Biochemist: The target is bL21, a large ribosomal subunit protein from Chlamydia trachomatis serovar L2.

Its sequence: MEPYAVIQTGNKQYQVRKGDVIDVELLDGISEENKEVLFQDVLFTFDGEKASVGAPTVGNAVVKGELVSFVRGEKVVAYKYKKRKNYHKKIGHRQNYLRVKISDLVM

The starting design, a 74-residue minibinder: GEFDFGEYDFGGLTYSEAAQIFIKQSKKLRNQYIKELKKNKKNKKKIYKKYLSKRRRLRLAFLFLLEFIKKKND

The predicted pose of the binder on its target:
């Protein structure tokens, strides 16, 4: 069984292996000039032989990633429609995400 | 680590053992919370929110442990 970790960020959990690409909520300080992403809220690790379980987090565990891009989510579009006026009102909300490639599981 | 249940061999842990560890860690977390409240009575709301956040993460970590045990037993 391959090594993996479970991280928590943006109130979501991600089970990740080295080389995985995930989309996460925006994090402060991440940019094209500073692409290093560190996930320190690690709930669970498996190193290939032993598992470590957080209480609540696994101490000394860090998941490293690299920013691939900023990603804009699909707009949720709601049309309000009046028959005779052919009226369309776009009510949209886009979620912004960081696309991150997992570079290392430090466990 | 100091914030985990400990390390376990891929083949070594049962559901019953996992449950006992979770119960022990839950009590430890609650006791730490009570001690922190006694030390700093002016920040009760902040201390409570910190406890709730840690408690939620502990439960999530336990659920991933159960999934690991299930995967091992397949």
């Amino acid at each position: 069984m391959e090594p993996y970790a479970v991280i928590q960020t943006g109130n979501k959990q991600y089970q990740v292996r080295k080389g995985d690409v995930i989309d996460v909520e925006l994090l402060d300080g991440i940019s094209e000039e500073n692409k290093e992403v560190l996930f320190q809220d690690v709930l669970f690790t498996f190193d290939g032989e032993k598992a470590s379980v957080g209480a609540p987090t696994v101490g000394n565990a860090v998941v490293k990633g690299e920013l691939v891009s900023f990603v804009r989510g699909e707009k949720v579009v709601a049309y309000k429609y009046k028959k005779r006026k052919n009226y369309h009102k776009k009510i949209g909300h886009r979620q912004n995400y960081l696309r991150v490639k997992i570079s290392d599981l430090v466990m | 680590g100091e914030f985990d249940f400990g390390e376990y061999d891929f083949g070594g842990l049962t559901y019953s053992e996992a449950a006992q560890i979770f119960i022990k860690q839950s009590k430890k977390l609650r006791n730490q919370y009570i001690k922190e409240l006694k030390k700093n009575k002016k920040n009760k709301k902040k201390i409570y929110k910190k406890y709730l956040s840690k408690r939620r993460r502990l439960r999530l970590a336990f659920l991933f442990l159960l999934e690991f045990i299930k995967k091992k037993n397949d």

Where is the site?

Structural biologist: On target strands carrying Val6, Leu43, Phe44, Phe46 and Val53, and the neighbouring loop at Ala55 and Pro56. The binder's second helix lies across this surface, while its N-terminal loop follows target residues 49 to 55. Every structure here, and every gain, loss or tie, is computed rather than measured.

Biochemist: Mutations are always in the binder, and contact partners in the target. Gln25, in the first helix, rests against Ala55. Is Gln25Leu harmful or helpful?

Structural biologist: Harmful, the prediction suggests. No reliable pose emerges, so the contacts cannot explain why.

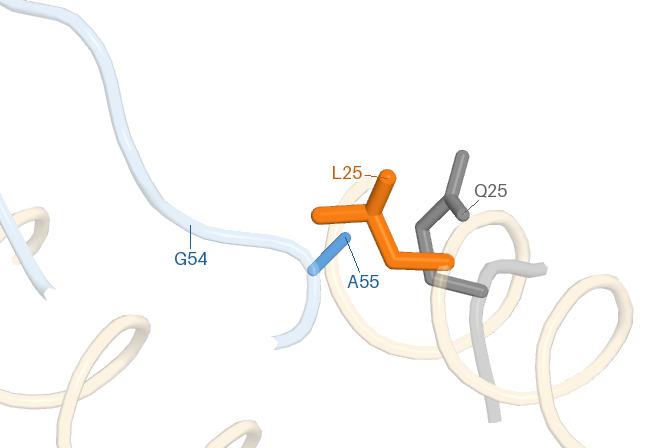
Gln25Leu overlaid on the earlier pose near target Gly54 and Ala55, with the old side chain gray, the new orange and target residues blue. Throughout, dashed lines are the polar contacts of just the one model drawn; only those that persist from model to model count as bonds in the text.

Biochemist: In the loop, Gly1 grazes Gly59, and Glu7 brushes Lys50, Ala51 and Ser52. Give me a call on Gly1Ser with Glu7Ala: keep, cut, or indifferent?

Structural biologist: Keep both; predicted binding improves. Ser1 has no stable contact and Ala7 only skims Ser52, leaving the gain unexplained.

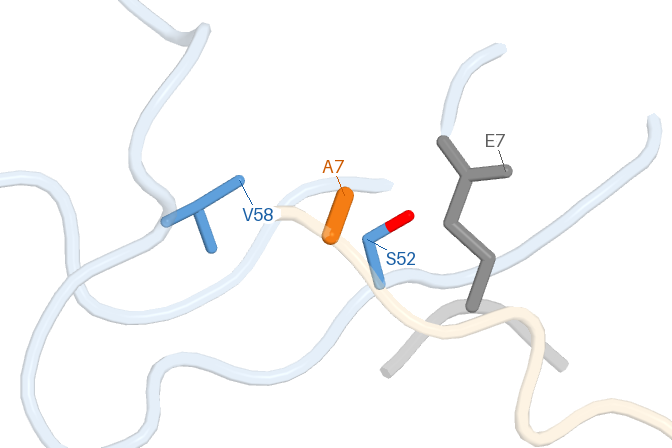
Glu7Ala near target Ser52 and Val58, with the earlier binder overlaid on the candidate's pose.

Biochemist: Arg57, in the second helix, forms a salt bridge with Asp41 and touches Gln8, Leu43 and Pro56. Does Arg57Lys bind more tightly than the best design so far?

Structural biologist: Yes, it is predicted to, and it stays. Lysine retains those partners except Gln8, while binder Phe10 gains Ala51 and binder Lys71 gains Met1. A slimmer positive group may fit better here.

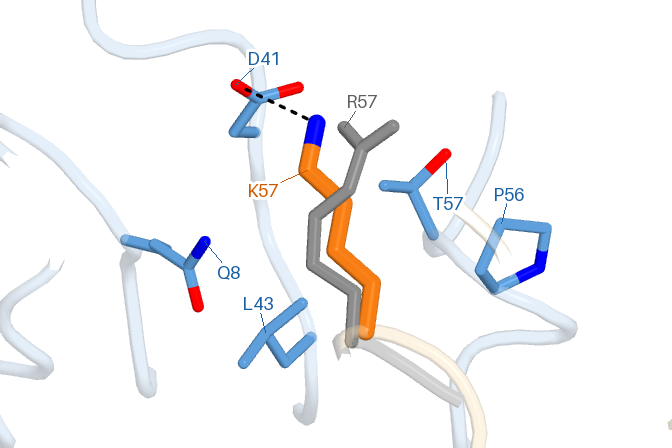
Arg57Lys with target Gln8, Asp41, Leu43 and Pro56.

Biochemist: Loop residue Asp4 has no stable partner. In the second helix, Lys54 touches Pro56, Phe68 meets Met1, Phe44, Phe46 and Ala51, and Lys72 grazes Met1. Are Asp4Leu, Lys54Met, Phe68Ile and Lys72Tyr together harmful or helpful?

Structural biologist: Very harmful, as modelled. The candidate cannot be placed reliably. Losing the ring that meets two target phenylalanines is a plausible cause, though no mutation is isolated.

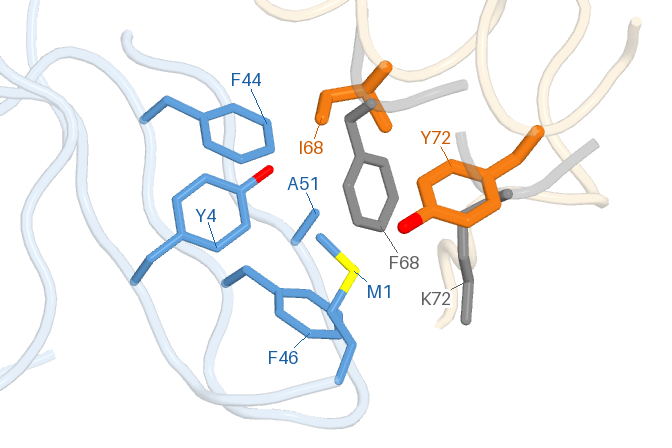
Phe68Ile and Lys72Tyr with target Met1, Phe44, Phe46 and Ala51.

Biochemist: Phe64, on the same helix, lies against Val6, Gln13 and Phe44. Your call on Phe64Trp?

Structural biologist: Indifferent; computed binding is about flat, so phenylalanine stays. Tryptophan trades Gln13 for Gln15, and binder Phe3 gains packing against Ala55. The larger ring seems to fit without adding much.

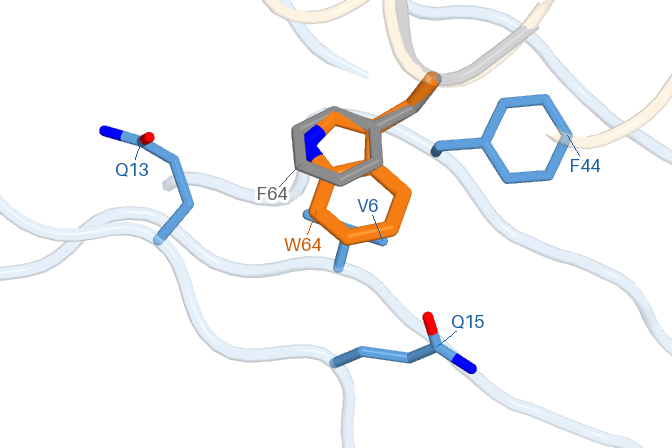
Phe64Trp with target Val6, Gln13, Gln15 and Phe44.

Biochemist: Ile21, in the first helix, makes no lasting target contact. Does Ile21Met bind more tightly?

Structural biologist: Yes, far more tightly by prediction, and it is carried forward. Met21 only brushes Val53, and binder Lys57 loses Pro56, which hardly explains so large a gain. Flexible, unbranched methionine may improve packing just behind the interface.

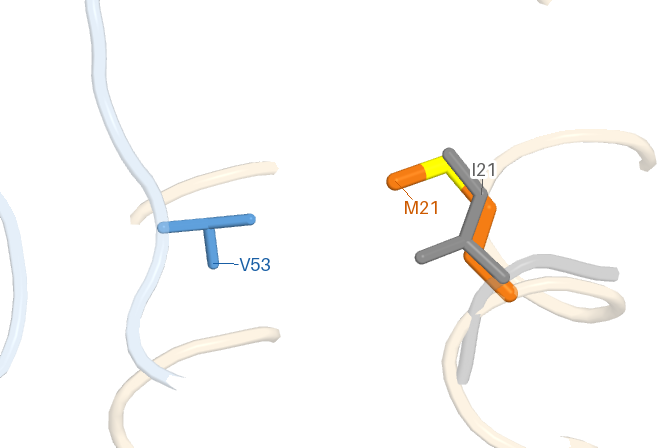
Ile21Met with target Val53.

Biochemist: Ala7 now touches Lys50. In the second helix, Arg56 grazes Gln8, Asn11 and Gln13, Leu58 covers Ala55 and Pro56, and Phe68 still meets the Phe44 and Phe46 patch. Are Ala7Lys, Arg56Gln, Leu58Gln and Phe68Met harmful or helpful?

Structural biologist: Predicted to be very harmful, with no dependable pose. A polar residue at 58, a missing ring at 68 or a positive charge beside target Lys50 could each contribute.

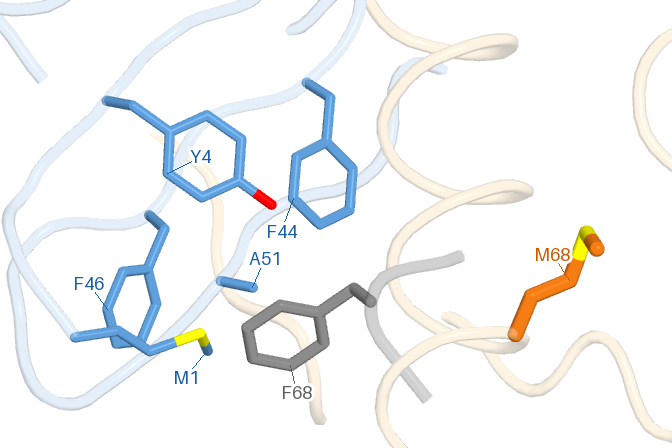
Phe68Met overlaid on the earlier pose near target Phe44, Phe46 and Ala51.

Biochemist: Loop residue Asp9 skims Glu49 and Lys50; Phe64 still touches Val6, Gln13 and Phe44. Asp9Glu with Phe64Trp: keep, cut, or indifferent?

Structural biologist: Cut; modelled binding worsens. Glu9 has no stable partner and Trp64 again trades Gln13 for Gln15. Binder Phe10 loses Ala51, and binder Leu60 loses Leu43. Tryptophan's earlier tie points toward Asp9Glu, but that comparison predates Met21.

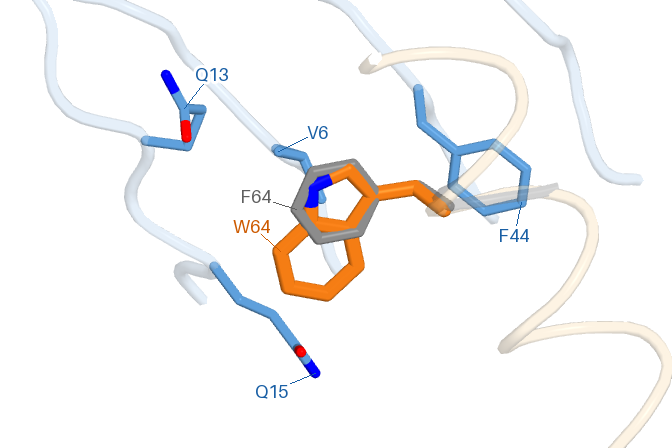
Phe64Trp beside target Val6, Gln13, Gln15 and Phe44.

Biochemist: Asp4 now lightly touches Val53, Ala55 and Thr57 through Gly59. Does Asp4Gly bind more tightly than the best design so far?

Structural biologist: No, predicted binding is essentially unchanged, so it is not adopted. Gly4 has no lasting contact, while binder Phe10 gains Val53 and binder Lys57 gains Gln8. Aspartate's glancing contacts are probably worth little.

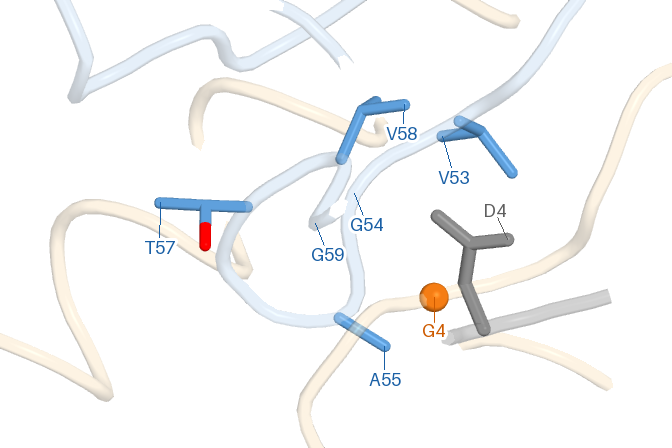
Asp4Gly with target Val53, Ala55 and Val58.

Biochemist: Loop residue Gly6 brushes Ala51 and Ser52. Along the second helix, Leu58 covers Ala55 and Pro56, Leu60 meets Gln13 and Leu43, and Ala61 sits against Leu43 and Gly54. Are Gly6Ser, Leu58Ala, Leu60Ile and Ala61Ser harmful or helpful?

Structural biologist: Very harmful, by prediction. Ser6 grazes Ala51, Ala58 holds only Pro56, and Ile60 keeps both partners. Ser61 adds hydrogen bonds to the backbone of Leu43 and Pro56, but binder Ala7 loses Lys50 and binder Phe62 loses Val53. Those bonds may not repay the lost packing and the cost of burying a hydroxyl.

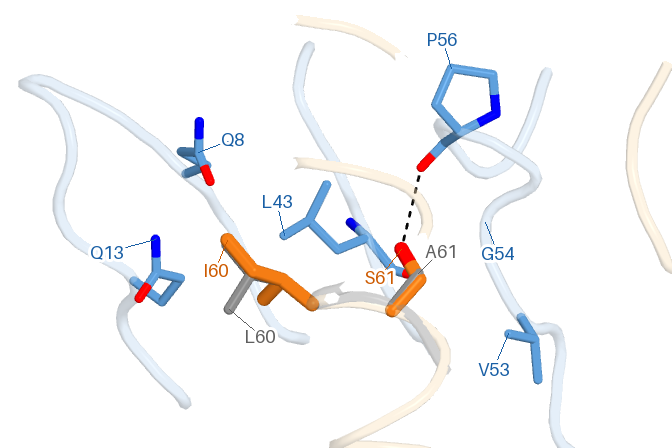
Ala61Ser and Leu60Ile with target Gln13, Leu43, Gly54 and Pro56.

Biochemist: Take Ala61 alone, against Leu43 and Gly54. Your call on Ala61Ile?

Structural biologist: Cut; computed binding worsens sharply, and no trustworthy pose remains. The helix probably approaches the target too closely here to fit a bulky, branched side chain.

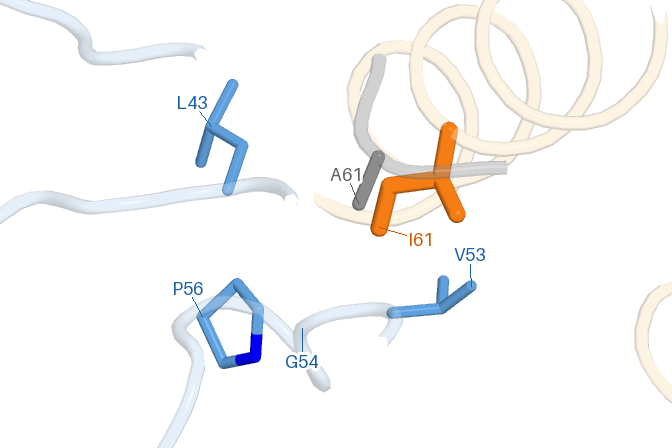
Ala61Ile with target Leu43, Val53, Gly54 and Pro56.

Biochemist: Loop residue Glu2 has no stable partner. Lys54 touches Pro56, Leu58 covers Ala55 and Pro56, and Leu60 meets Gln13 and Leu43. Do Glu2Ala, Lys54Trp, Leu58Glu and Leu60Ile tighten binding?

Structural biologist: No; binding is expected to be weaker. Ala2 remains unengaged, and Trp54 and Ile60 keep their partners, but Glu58 only grazes Pro56. The pose shifts: binder Lys57 gains Gln8 and Pro56, while the loop loses packing against Val53 and Lys50 and its hydrogen bond to Ala51. A charge at 58 may suit that nonpolar patch poorly.

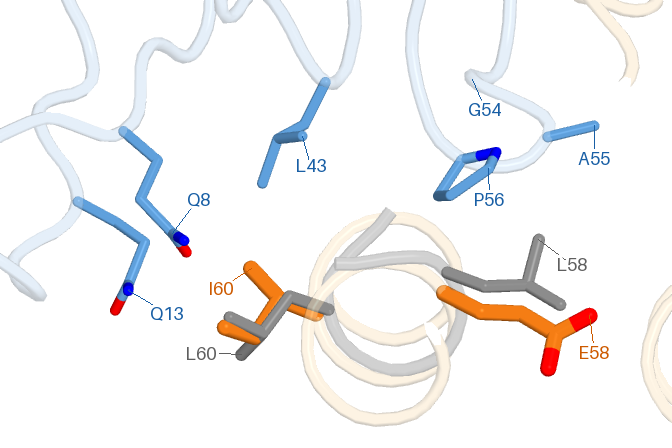
Leu60Ile and Leu58Glu with target Gln13, Leu43, Ala55 and Pro56.

Biochemist: Ser1 skims Ala55, and Lys71, late in the second helix, skims Met1 and Gln15. Leu58 covers Ala55 and Pro56; Phe64 meets Val6, Gln13 and Phe44. Are Ser1Gly, Leu58Ala, Phe64Tyr and Lys71Leu harmful or helpful?

Structural biologist: Harmful, as modelled. Gly1 disengages, Leu71 brushes Met1, and Tyr64 keeps its partners. Ala58 loses Ala55 and binder Phe62 again loses Val53, although binder Gln25 gains a hydrogen bond to Ala55's backbone. Shortening Leu58 is a likely contributor.

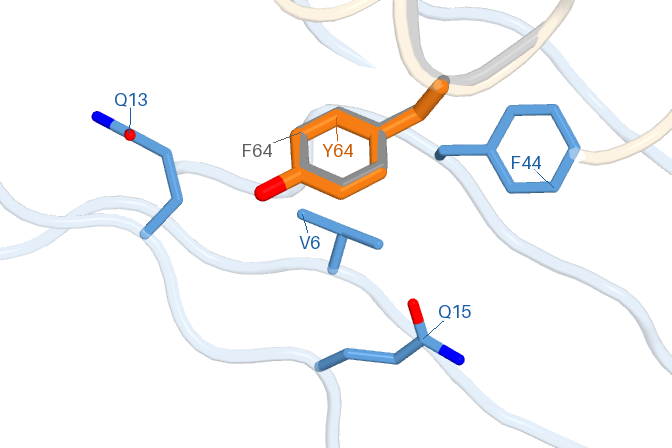
Phe64Tyr with target Val6, Gln13, Gln15 and Phe44.

Biochemist: In the loop, Phe3 currently has no stable contact, Asp4 grazes the region around Val58, Phe5 rests on Val53, and Tyr8 shares a backbone hydrogen bond with Ala51. Phe3Ser, Asp4Tyr, Phe5Ile and Tyr8Glu: keep, cut, or indifferent?

Structural biologist: Keep all four; predicted binding improves. Ser3 and Ile5 make backbone hydrogen bonds with Ala55 and Val53 respectively, and Glu8 preserves the one with Ala51. Ile5 still rests on Val53, while binder Tyr4 lies against Ser52 and Val58. The loop seems to pair with the target like an extra strand, a shape isoleucine favors, though the credit belongs to the set.

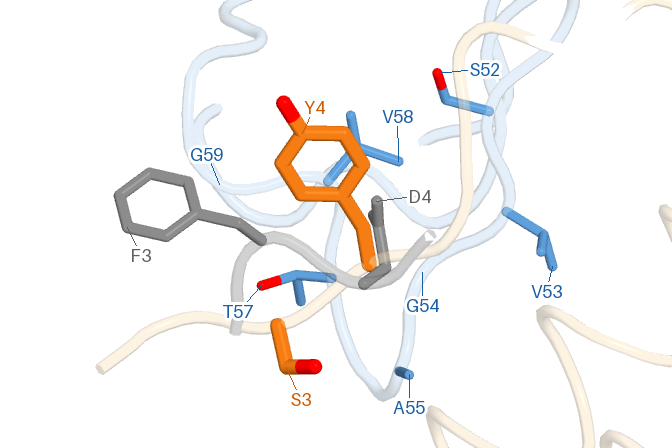
Asp4Tyr and Phe3Ser with target Ser52, Val53, Ala55 and Val58.

Biochemist: Glu8 holds that bond to Ala51, and Leu65, in the second helix, touches Phe44 and Val53. Does Glu8Thr with Leu65Met bind more tightly than the best design so far?

Structural biologist: No; computed binding is far weaker. Met65 keeps both partners. Thr8 loses the backbone bond and leans on Lys50, which binder Ala7 releases. Disturbed loop pairing may be responsible, but methionine cannot be cleared.

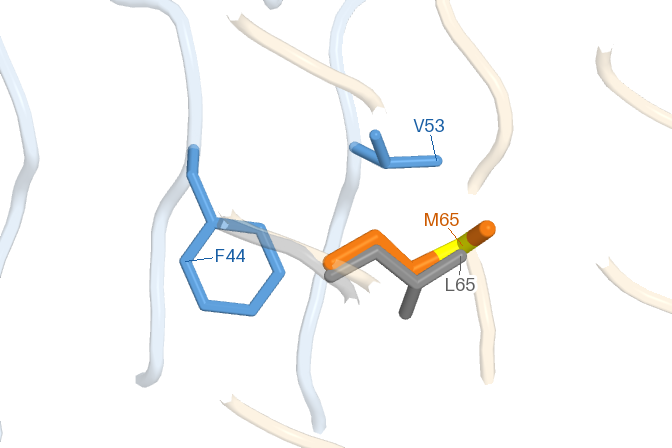
Leu65Met with target Phe44 and Val53.

Biochemist: On that helix, Phe62 touches Val53, and Phe68 meets Phe44, Phe46 and Ala51. Are Phe62Met and Phe68Gly harmful or helpful?

Structural biologist: Very harmful, the prediction says, and the binder has no convincing placement. Glycine removes the ring and tends to destabilize helices, which could explain it, though Phe62Met may contribute.

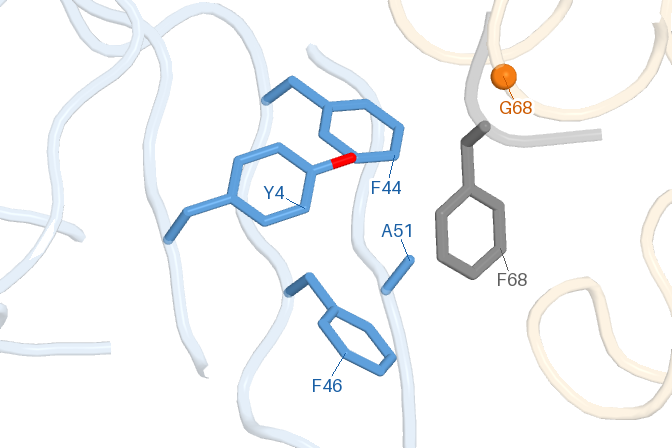
Phe68Gly overlaid on the earlier pose near target Phe44, Phe46 and Ala51.

Biochemist: Back in the loop, Ala7 rests against Lys50. Your call on Ala7Tyr?

Structural biologist: Cut; modelled binding worsens. Tyr7 takes over the backbone hydrogen bond to Ala51 from binder Glu8. The larger residue seems to shift the loop's alignment along the target strand.

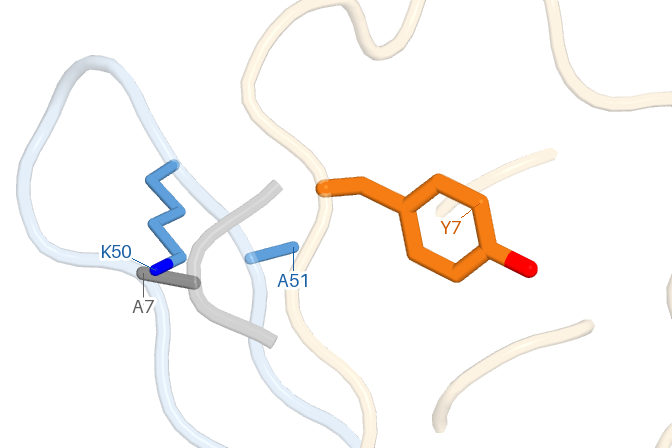
Ala7Tyr near target Lys50 and Ala51, with the earlier binder overlaid on the candidate's pose.

Biochemist: Arg56 brushes Gln8, Asn11 and Gln13, and Leu58 covers Ala55 and Pro56. Does Arg56Thr with Leu58Ala bind more tightly?

Structural biologist: No; predicted binding is far weaker. Thr56 has no lasting contact and Ala58 keeps only Pro56. Binder Tyr4, Ala7 and Phe62 lose Ser52, Lys50 and Val53 respectively. Leucine may support neighbouring contacts, although threonine could also weaken the helix.

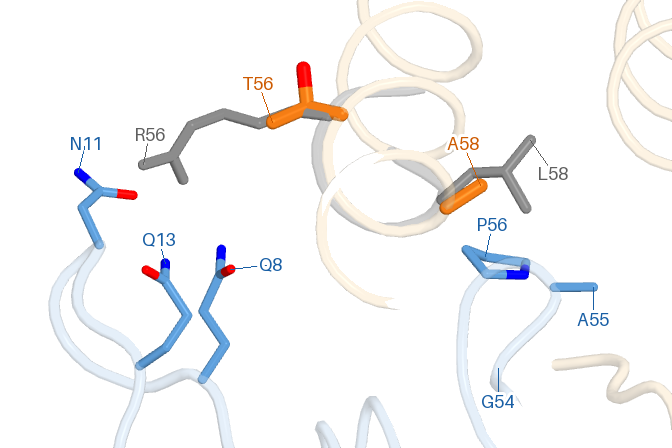
Leu58Ala and Arg56Thr with target Gln8, Asn11, Gln13, Ala55 and Pro56.

Biochemist: Which design is best overall?

Structural biologist: The one carrying Gly1Ser, Phe3Ser, Asp4Tyr, Phe5Ile, Glu7Ala, Tyr8Glu, Ile21Met and Arg57Lys. It is predicted to bind far better than the start, with a confidently modelled interface.

Its sequence: SESYIGAEDFGGLTYSEAAQMFIKQSKKLRNQYIKELKKNKKNKKKIYKKYLSKRRKLRLAFLFLLEFIKKKND

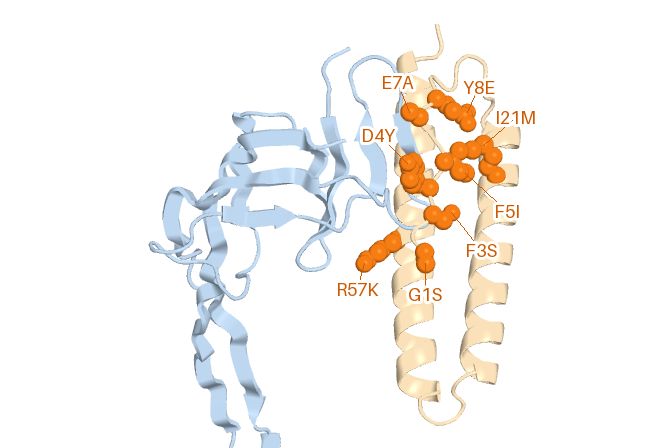
The final complex, with the target pale blue, the binder pale orange and side chains that differ from the start as orange spheres.

Biochemist: What does this target want from a binder?

Structural biologist: The predictions favor a hydrophobic helix face: leucine at 58 over target Ala55 and Pro56, small alanine at 61, nonpolar Phe62 and Leu65 against target Val53, and aromatic rings at 64 and 68 around target Phe44. Lysine is preferred to arginine at 57, opposite target Asp41, and methionine to isoleucine at 21.

They also favor a loop whose backbone pairs with target Ala51, Val53 and Ala55, with binder Tyr4 and Ile5 supplying packing and a small residue at 7.

They argue against bulk at 61, leucine at 25, disturbing the loop's pairing, removing the ring at 68, and making 58 small or polar. Those last two lessons recur across candidates, but always alongside other mutations, so they remain inferences.